Student: The target is a response regulator from Psychrosphaera, and the binder is a nanobody.
Target sequence: MKKIKILLVDDEEFNFEMLALSLGERFELCYVSSGQKALQKTIVNKPDILLLDVCMPGIDGYDTCRLLKNTPETSQIPVIMLSGLEAETDKKEGFAAGCDDYVTKPFDMTELIEKIERYTVKKK
Starting nanobody: DVQLVESGGGVVQPGGSLRLSCVASGYTSSILITGWYRQAPGKEREKVAHIYSYGSTNYADSAKGRFTISRDESKNTVYLQMNSLRPEDTAAYYCRAGLSGTYYSYWGQGTLVTVSS

Structure prediction before any mutation:
Amino acid sequence: MKKIKILLVDDEEFNFEMLALSLGERFELCYVSSGQKALQKTIVNKPDILLLDVCMPGIDGYDTCRLLKNTPETSQIPVIMLSGLEAETDKKEGFAAGCDDYVTKPFDMTELIEKIERYTVKKK
Amino acid sequence: DVQLVESGGGVVQPGGSLRLSCVASGYTSSILITGWYRQAPGKEREKVAHIYSYGSTNYADSAKGRFTISRDESKNTVYLQMNSLRPEDTAAYYCRAGLSGTYYSYWGQGTLVTVSS
Repeated sequence: MKKIKILLVDDEEFNFEMLALSLGERFELCYVSSGQKALQKTIVNKPDILLLDVCMPGIDGYDTCRLLKNTPETSQIPVIMLSGLEAETDKKEGFAAGCDDYVTKPFDMTELIEKIERYTVKKK
Repeated sequence: DVQLVESGGGVVQPGGSLRLSCVASGYTSSILITGWYRQAPGKEREKVAHIYSYGSTNYADSAKGRFTISRDESKNTVYLQMNSLRPEDTAAYYCRAGLSGTYYSYWGQGTLVTVSS
């Protein structure tokens, strides 16, 4: 069975290392450190799902999501936003930007895995 | 609750050595990554070194060859041995830990290192 491919867009390498150590046996993980690089990396890697941090310097998660959803090559890829303590405000703006779902930090890996599988596991 | 307590900071002359300690307590799942970070006045916080649960280490370029991160599992303690200290190493040093099962990290309150003559 081919592993689900996840692209993490998050400006902090520590977060990627945590995800890789926690989920690397279960999923194929890719990483970019900025929203600016996210579109090109998505086109090249063709992930099954994106995990997109809201708070990033430069282009933030909302603008990154808008770019991905407005680009035909990437618009169909599910996007889960990773949001901080202001989860309700972030949810409204994220859905306006076109994201498919949200996970509020801090979260455990079980919650994240369930959401990833919801958007990537299909009857075949 | 998870607590990280740093110690071992102080004032030292250039060329000197210090050993920092980070004691972790209050965690209910295993620690995957422990790291040392530093923040000099007016600068952004930066990685110094990471130690991973599987025993590997990773160092910032500024630390390679002078600093060593290590772990004593019997004491739940991670050390940073700092040798050949320079004035540009002056900073607040922070311990950071990431625990299994969460997308979250914990920070200590920091310990101050001053390198001056």
Where does the nanobody sit, and how far can I trust what we say about it?

Tutor: Response regulators are bacterial signalling proteins, typically switched by phosphorylation of an aspartate. The modelled site centres on a target helix carrying Glu13, Phe14, Asn15, Glu17, Met18, Leu19 and Leu21. Beside it lie Glu12, the strand residues Asp10 and Leu82, and a stretch from Lys105 to Met109. So there is a greasy surface with acidic residues around it. The nanobody reaches it with three loops: CDR1 (Leu32, Ile33), CDR2 (His50, Tyr52, Tyr54) and CDR3 (Arg96 to Ser105). Residues are numbered sequentially along each chain, not by an antibody scheme. Every structure here, and every verdict on whether binding rises or falls, is a computed prediction that no measurement has confirmed.

Student: Start with CDR2. The binder's Tyr52 hydrogen-bonds to the target's Glu17 and packs against it. Is complex formation favoured or disfavoured by Y52R?

Tutor: Neither; predicted formation is about unaffected, and the starting design stays the baseline. Arg52 replaces the hydrogen bond with a salt bridge to Glu17 and also packs on Leu21. Meanwhile Leu32 loses its packing on Met18, and Ile33 loses Met18 and Leu21. The new charge pairing may simply be offset by that lost greasy contact.

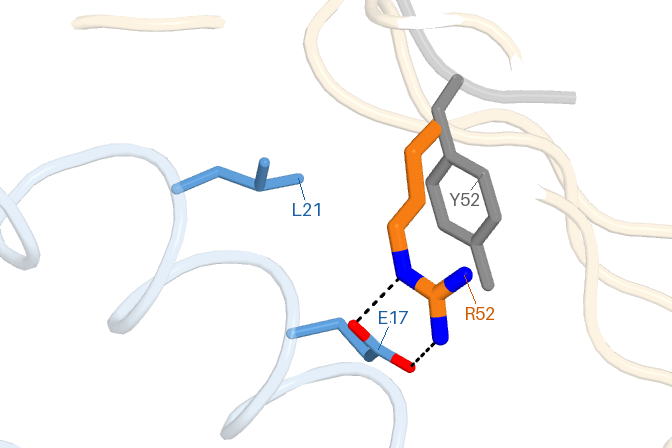
Close-up of Y52R, with the old side chain in gray, the new one in orange and the target's Glu17 and Leu21 in blue. Here and below, any dashes link polar atoms that lie close in one sampled model; some don't hold up in repeat predictions, and the text doesn't count them.

Student: Now a pair, I33P in CDR1 with Y54I in CDR2. Any binding benefit?

Tutor: None. It's predicted to be a large liability, so the baseline is unchanged. In the baseline, Ile33 packs on Phe14, Glu17, Met18 and Leu21, while Tyr54 packs on Leu21. With both mutations, the model cannot place the nanobody with confidence, so there are no new contacts to interpret. Proline's rigid ring may disturb CDR1, but the two changes come together and neither can be blamed alone.

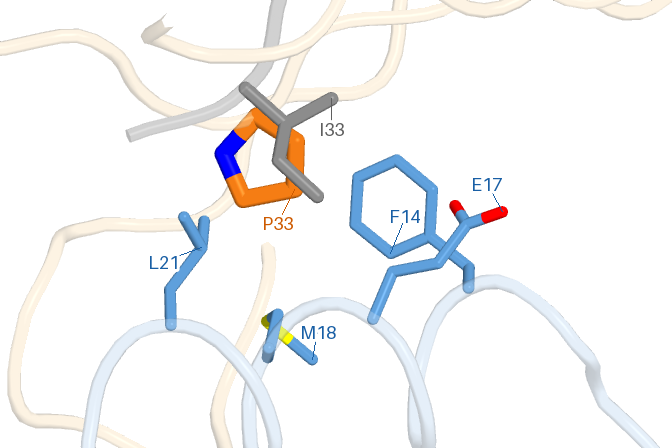
Close-up of I33P, with the target's Phe14, Glu17, Met18 and Leu21.

Student: Back to position 52, this time with a CDR3 change: Y52M and S105G. How does the pair look for binding?

Tutor: Poor; predicted binding deteriorates sharply, and the baseline stands. Tyr52 gives up its hydrogen bond to Glu17, which methionine's side chain, having no charge or hydroxyl, is poorly suited to replace. Ser105 gives up its packing on Phe14, since glycine has no side chain to offer. The predicted complex is too uncertain to show which loss matters more.

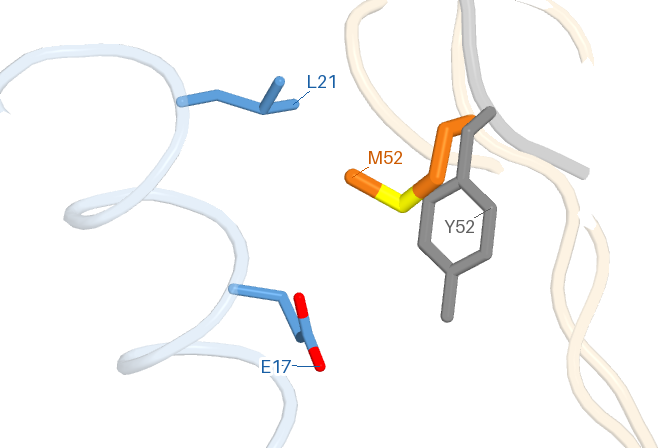
Close-up of Y52M, with the target's Glu17 and Leu21.

Student: Next, two CDR3 mutations, L99K and G101L. Leu99 only grazes Met18, and Gly101 makes a backbone-to-backbone hydrogen bond with Met109. If we make both, do we lose affinity?

Tutor: Yes, predicted affinity falls, and the baseline is kept. Lys99 still only grazes Met18. Leu101 loses the backbone bond to Met109 and gains just light touches on Pro106, Phe107 and Asp108. Tyr103 also loses its backbone bond to Phe107. A bulkier residue at 101 may push the loop out of register, though L99K could contribute.

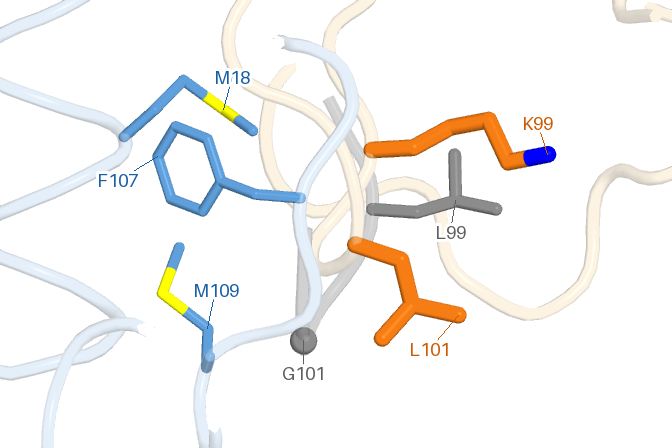
Close-up of L99K and G101L, with the target's Met18, Phe107 and Met109.

Student: Tyr103 seems busy: a hydrogen bond to Asp10, packing on Asn15, Leu19, Leu82, Lys105, Phe107 and Met109, and a backbone bond to Phe107. Is complex formation favoured or disfavoured by Y103D together with L32W?

Tutor: Disfavoured, and strongly so in the prediction; the baseline does not move. Aspartate is small and negatively charged, so it cannot fill the tyrosine's greasy contacts, and it adds charge near Asp10. Leu32 packs on Met18 and Leu21, and its swap for a much larger tryptophan may hurt too. No reliable placement emerges for either new residue, so the blame stays shared.

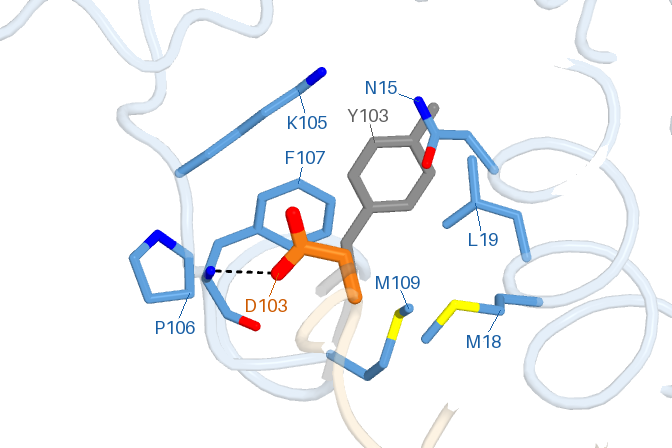
Close-up of Y103D, with the target's Asn15, Met18, Leu19, Lys105, Pro106, Phe107 and Met109.

Student: Position 99 again, alone: L99M. Any binding benefit?

Tutor: No benefit, no harm, as far as the prediction can tell, and the baseline remains. Met99 touches Met18 as lightly as Leu99 does. One greasy side chain replaces another at the edge of the site, so little change is unsurprising. His50 loses its packing on Phe14, without visible cost.

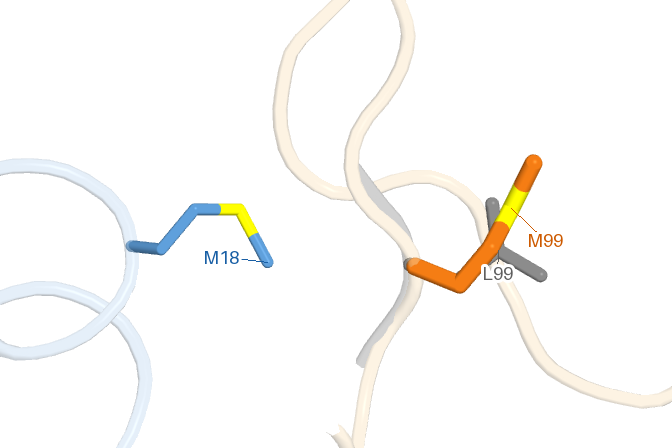
Close-up of L99M, with the target's Met18.

Student: Position 52 with a CDR3 neighbour: Y52K and T102V. How does this candidate look for binding?

Tutor: Promising: predicted binding improves, and both mutations enter the baseline. Lys52 forms a salt bridge with Glu17 and packs on Glu17 and Leu21. Val102 adds a light touch on Pro106 to those on Met18, Phe107, Asp108 and Met109, and Tyr103 now packs on Met18. Some CDR1 packing on Met18 and Leu21 is lost. Y52R also made a salt bridge without a gain, so charge alone doesn't explain this result. Neither mutation has been tested separately.

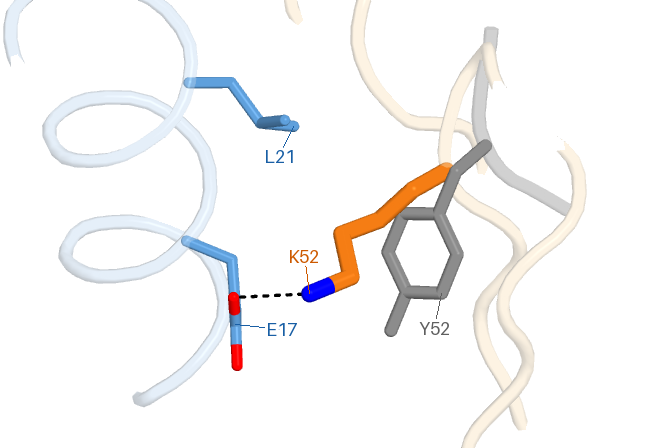
Close-up of Y52K, with the target's Glu17 and Leu21.

Student: In this new baseline, Ile33 packs on Phe14 and Glu17, while Arg96 has a salt bridge with Glu12, a hydrogen bond to Asn15 and packing on Phe14. If we make I33N and R96I, do we lose affinity?

Tutor: Yes, predicted affinity falls a long way, and the baseline holds. Asparagine puts a polar group where a greasy one sat, and isoleucine removes the positive charge facing Glu12. Both swaps seem to run against their surroundings, but the model finds no dependable arrangement, so their shares can't be separated.

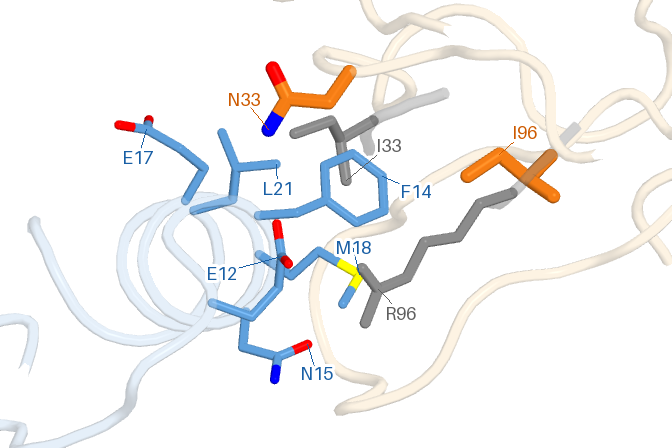
Close-up of I33N and R96I, with the target's Glu12, Phe14, Asn15, Glu17, Met18 and Leu21.

Student: Two tyrosines next, in Y103Q and Y104S. Is complex formation favoured or disfavoured?

Tutor: Disfavoured, according to the prediction, so the baseline is retained. Gln103 keeps the backbone bond to Phe107 and its side chain hydrogen-bonds to the backbone of Met18, but packing on Asn15, Leu19, Leu82 and Lys105 disappears. Ser104 only brushes Pro106, where Tyr104 packed. Losing two aromatic rings probably costs more than the new hydrogen bond returns, even with extra contacts from His50 and Ser105.

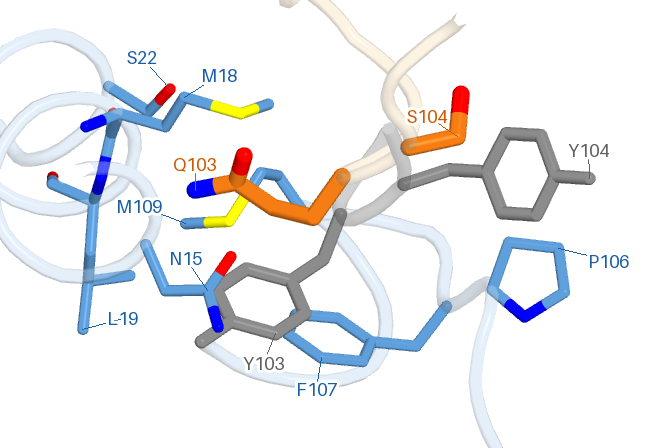
Close-up of Y103Q and Y104S, with the target's Asn15, Met18, Leu19, Ser22, Pro106, Phe107 and Met109.

Student: Gly35, in CDR1, barely reaches Phe14. Any binding benefit from G35S?

Tutor: No benefit, no harm is predicted, and the baseline stays put. Ser35 does pack on Phe14, and Ile33, His50 and Ser105 pick up packing on Met18, Glu17 and Phe14 respectively. Tyr103, however, loses Met18. The contacts don't clearly explain why the gains fail to register. It's a useful warning that more contacts need not mean better predicted binding.

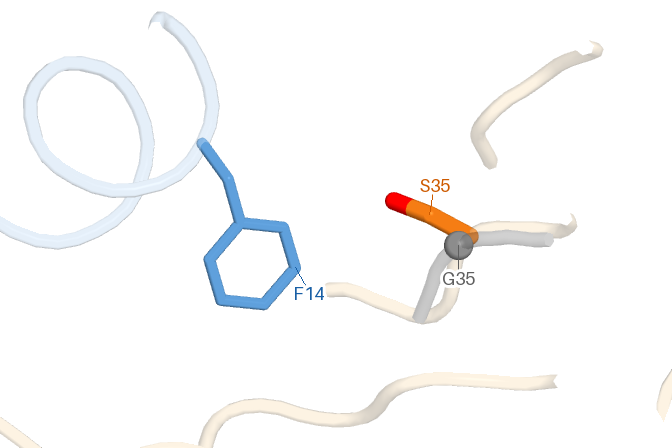
Close-up of G35S, with the target's Phe14.

Student: How do L32I and R96H look for binding, taken together?

Tutor: Poor; predicted binding deteriorates, and the baseline is untouched. Ile32 packs on Leu21 just as Leu32 does. His96 still packs on Phe14 but loses both the salt bridge with Glu12 and the hydrogen bond to Asn15. Histidine is usually only weakly charged at neutral pH, which makes position 96 the likelier source, though the pair doesn't prove it.

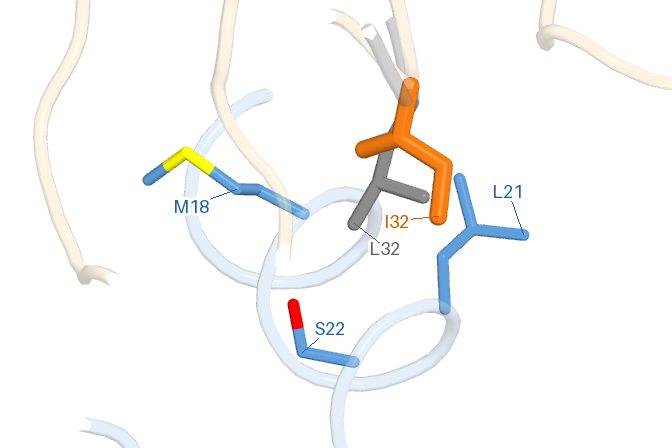
Close-up of L32I, with the target's Met18, Leu21 and Ser22.

Student: Arg96 once more, now with the valine at 102: R96M and V102R. If we make them, do we lose affinity?

Tutor: Yes, and the predicted loss is large, so the baseline carries on. Met96 has no charge to pair with Glu12. Arg102 puts a long, charged side chain where Val102 lightly touches Met18, Pro106, Phe107, Asp108 and Met109. Either could do harm, but the modelled complex is too unsure to apportion it.

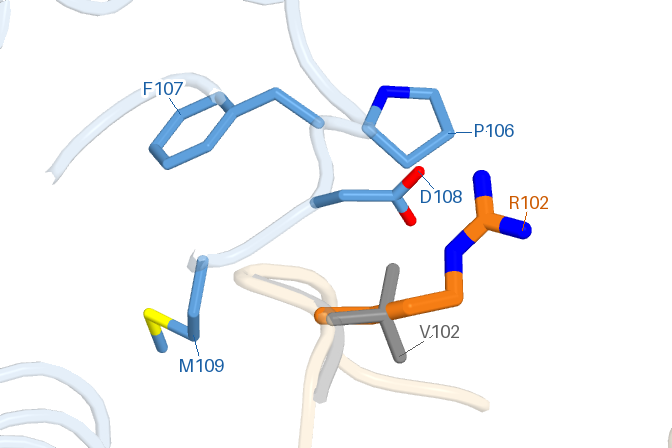
Close-up of V102R, with the target's Pro106, Phe107, Asp108 and Met109.

Student: What about two quieter positions, T34M in CDR1 and S53Y in CDR2? Is complex formation favoured or disfavoured?

Tutor: Neither; predicted formation is about unaffected, and the baseline persists. Thr34 only grazes Phe14, and Met34 makes no steady contact at all. Tyr53 newly packs on Leu21, where Ser53 touched nothing, but Tyr103 loses Met18. Perhaps the gain at the edge and the loss nearer the centre cancel.

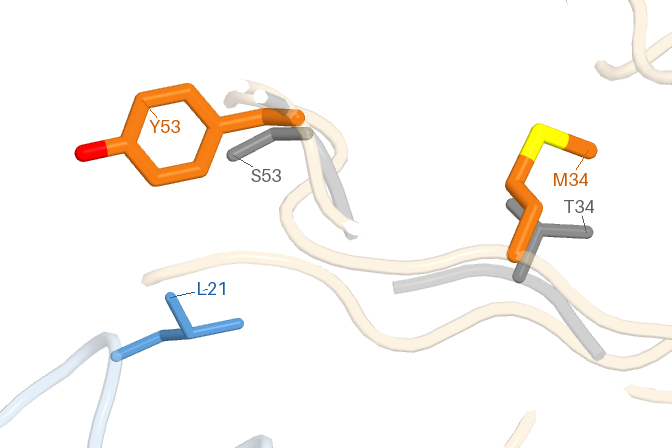
Close-up of T34M and S53Y, with the target's Leu21.

Student: Arg96 has only been changed alongside other residues. Any binding benefit from R96L on its own?

Tutor: None. It's a predicted liability, and the baseline keeps its arginine. Leu96 still packs on Phe14, but the salt bridge with Glu12 and the hydrogen bond to Asn15 are gone. His50 and Ser105 gain packing, without rescuing the design. This is the isolating test: grease alone doesn't seem to replace a positive, hydrogen-bonding side chain here.

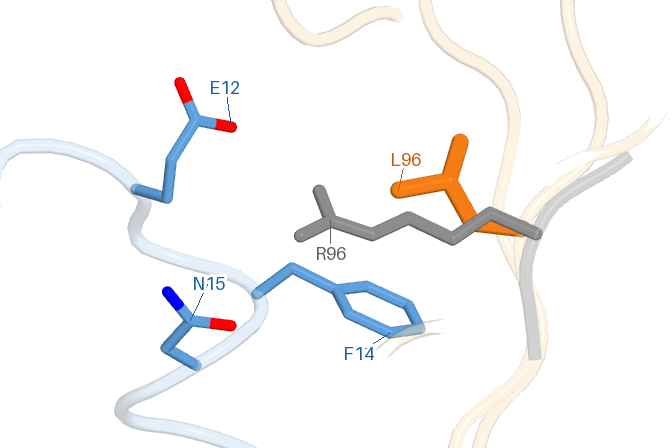
Close-up of R96L, with the target's Glu12, Phe14 and Asn15.

Student: How does the CDR3 pair A97L and L99M look for binding?

Tutor: Unremarkable, with predicted binding about unchanged; the baseline is the same. Leu97 grazes Phe14 no more firmly than Ala97 does, and Met99 again only grazes Met18. Extra size seems to bring little when the side chain doesn't settle against the target.

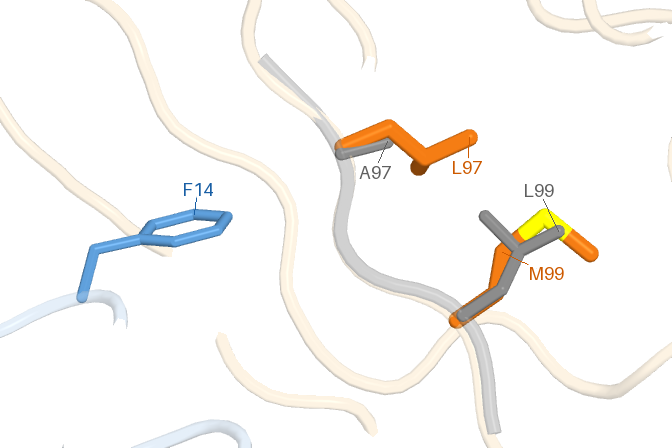
Close-up of A97L, with the target's Phe14.

Student: Now I33L in CDR1 with Y104W in CDR3. If we make these, do we lose affinity?

Tutor: No, we gain it, by prediction, and both mutations join the baseline. Leu33 keeps Phe14 and Glu17 and adds Met18. Trp104 packs on Lys105 as well as Pro106, perhaps because its aromatic surface is larger. His50 also packs on Phe14 and hydrogen-bonds to Glu17. Lys52 loses its salt bridge with Glu17, so that bond is evidently not essential to the gain. The credit is shared.

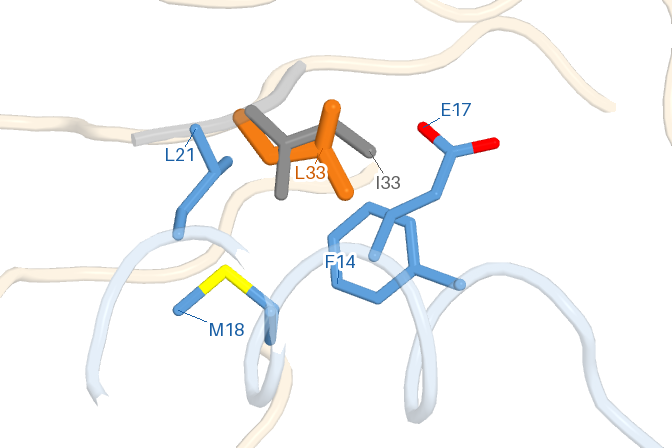
Close-up of I33L, with the target's Phe14, Glu17, Met18 and Leu21.

Student: Gly98 sits in CDR3, just touching Phe14 and Met18. Is complex formation favoured or disfavoured by G98A?

Tutor: Favoured, in the prediction, and Ala98 becomes part of the baseline. The added methyl group packs on both Phe14 and Met18, a small greasy addition against a greasy surface. Tyr103 regains Met18, while Leu32 and Leu33 let go of it. As a single mutation, this one earns its own credit.

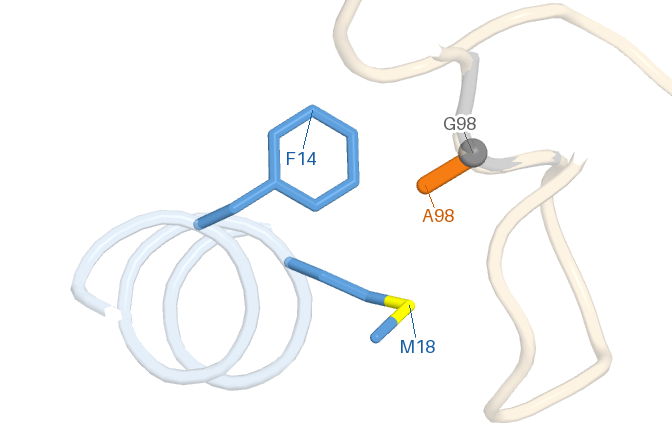
Close-up of G98A, with the target's Phe14 and Met18.

Student: So which design ends up best overall?

Tutor: The one carrying I33L, Y52K, G98A, T102V and Y104W, predicted to bind far better than the start.
Final nanobody: DVQLVESGGGVVQPGGSLRLSCVASGYTSSILLTGWYRQAPGKEREKVAHIKSYGSTNYADSAKGRFTISRDESKNTVYLQMNSLRPEDTAAYYCRAALSGVYWSYWGQGTLVTVSS

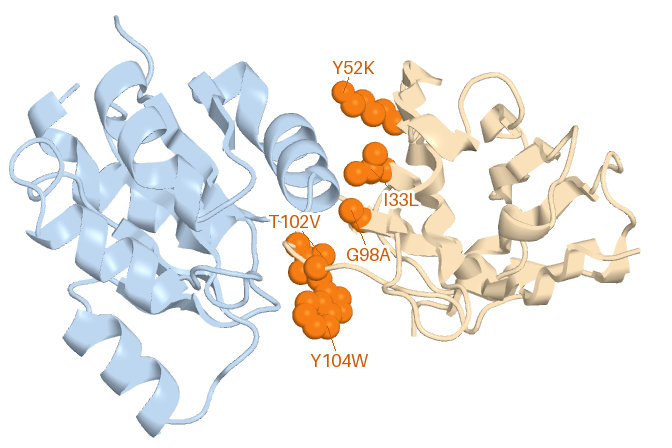
The whole final complex, with the target in pale blue, the binder in pale orange and the side chains that differ from the start as orange spheres.

Student: What does this target want from a binder, then?

Tutor: The predictions favour greasy side chains against the helix, aromatic ones by the 105 to 109 stretch, and positive charge near the acidic residues.

At 96, keep arginine: leucine alone is worse, and every other replacement tried there falls in a losing pair. At 103, keep tyrosine, which packs from Asn15 across to Met109; aspartate and glutamine both appear in losing pairs. At 104, favour a large aromatic, with tryptophan in a winning pair and serine in a losing one. At 98, alanine is better than glycine on its own evidence.

At 33, leucine looks suitable, while proline and asparagine come with steep losses, always in company. At 52, lysine is a sensible choice, but arginine merely holds level, and lysine's gain arrives with T102V. Glycine at 101 is worth keeping for its backbone bond to Met109, though its one test is shared with L99K.

Avoid giving up the charge at 96 or the aromatic ring at 103, and be wary of adding charge at 102. Expect little from 99 when one greasy residue replaces another.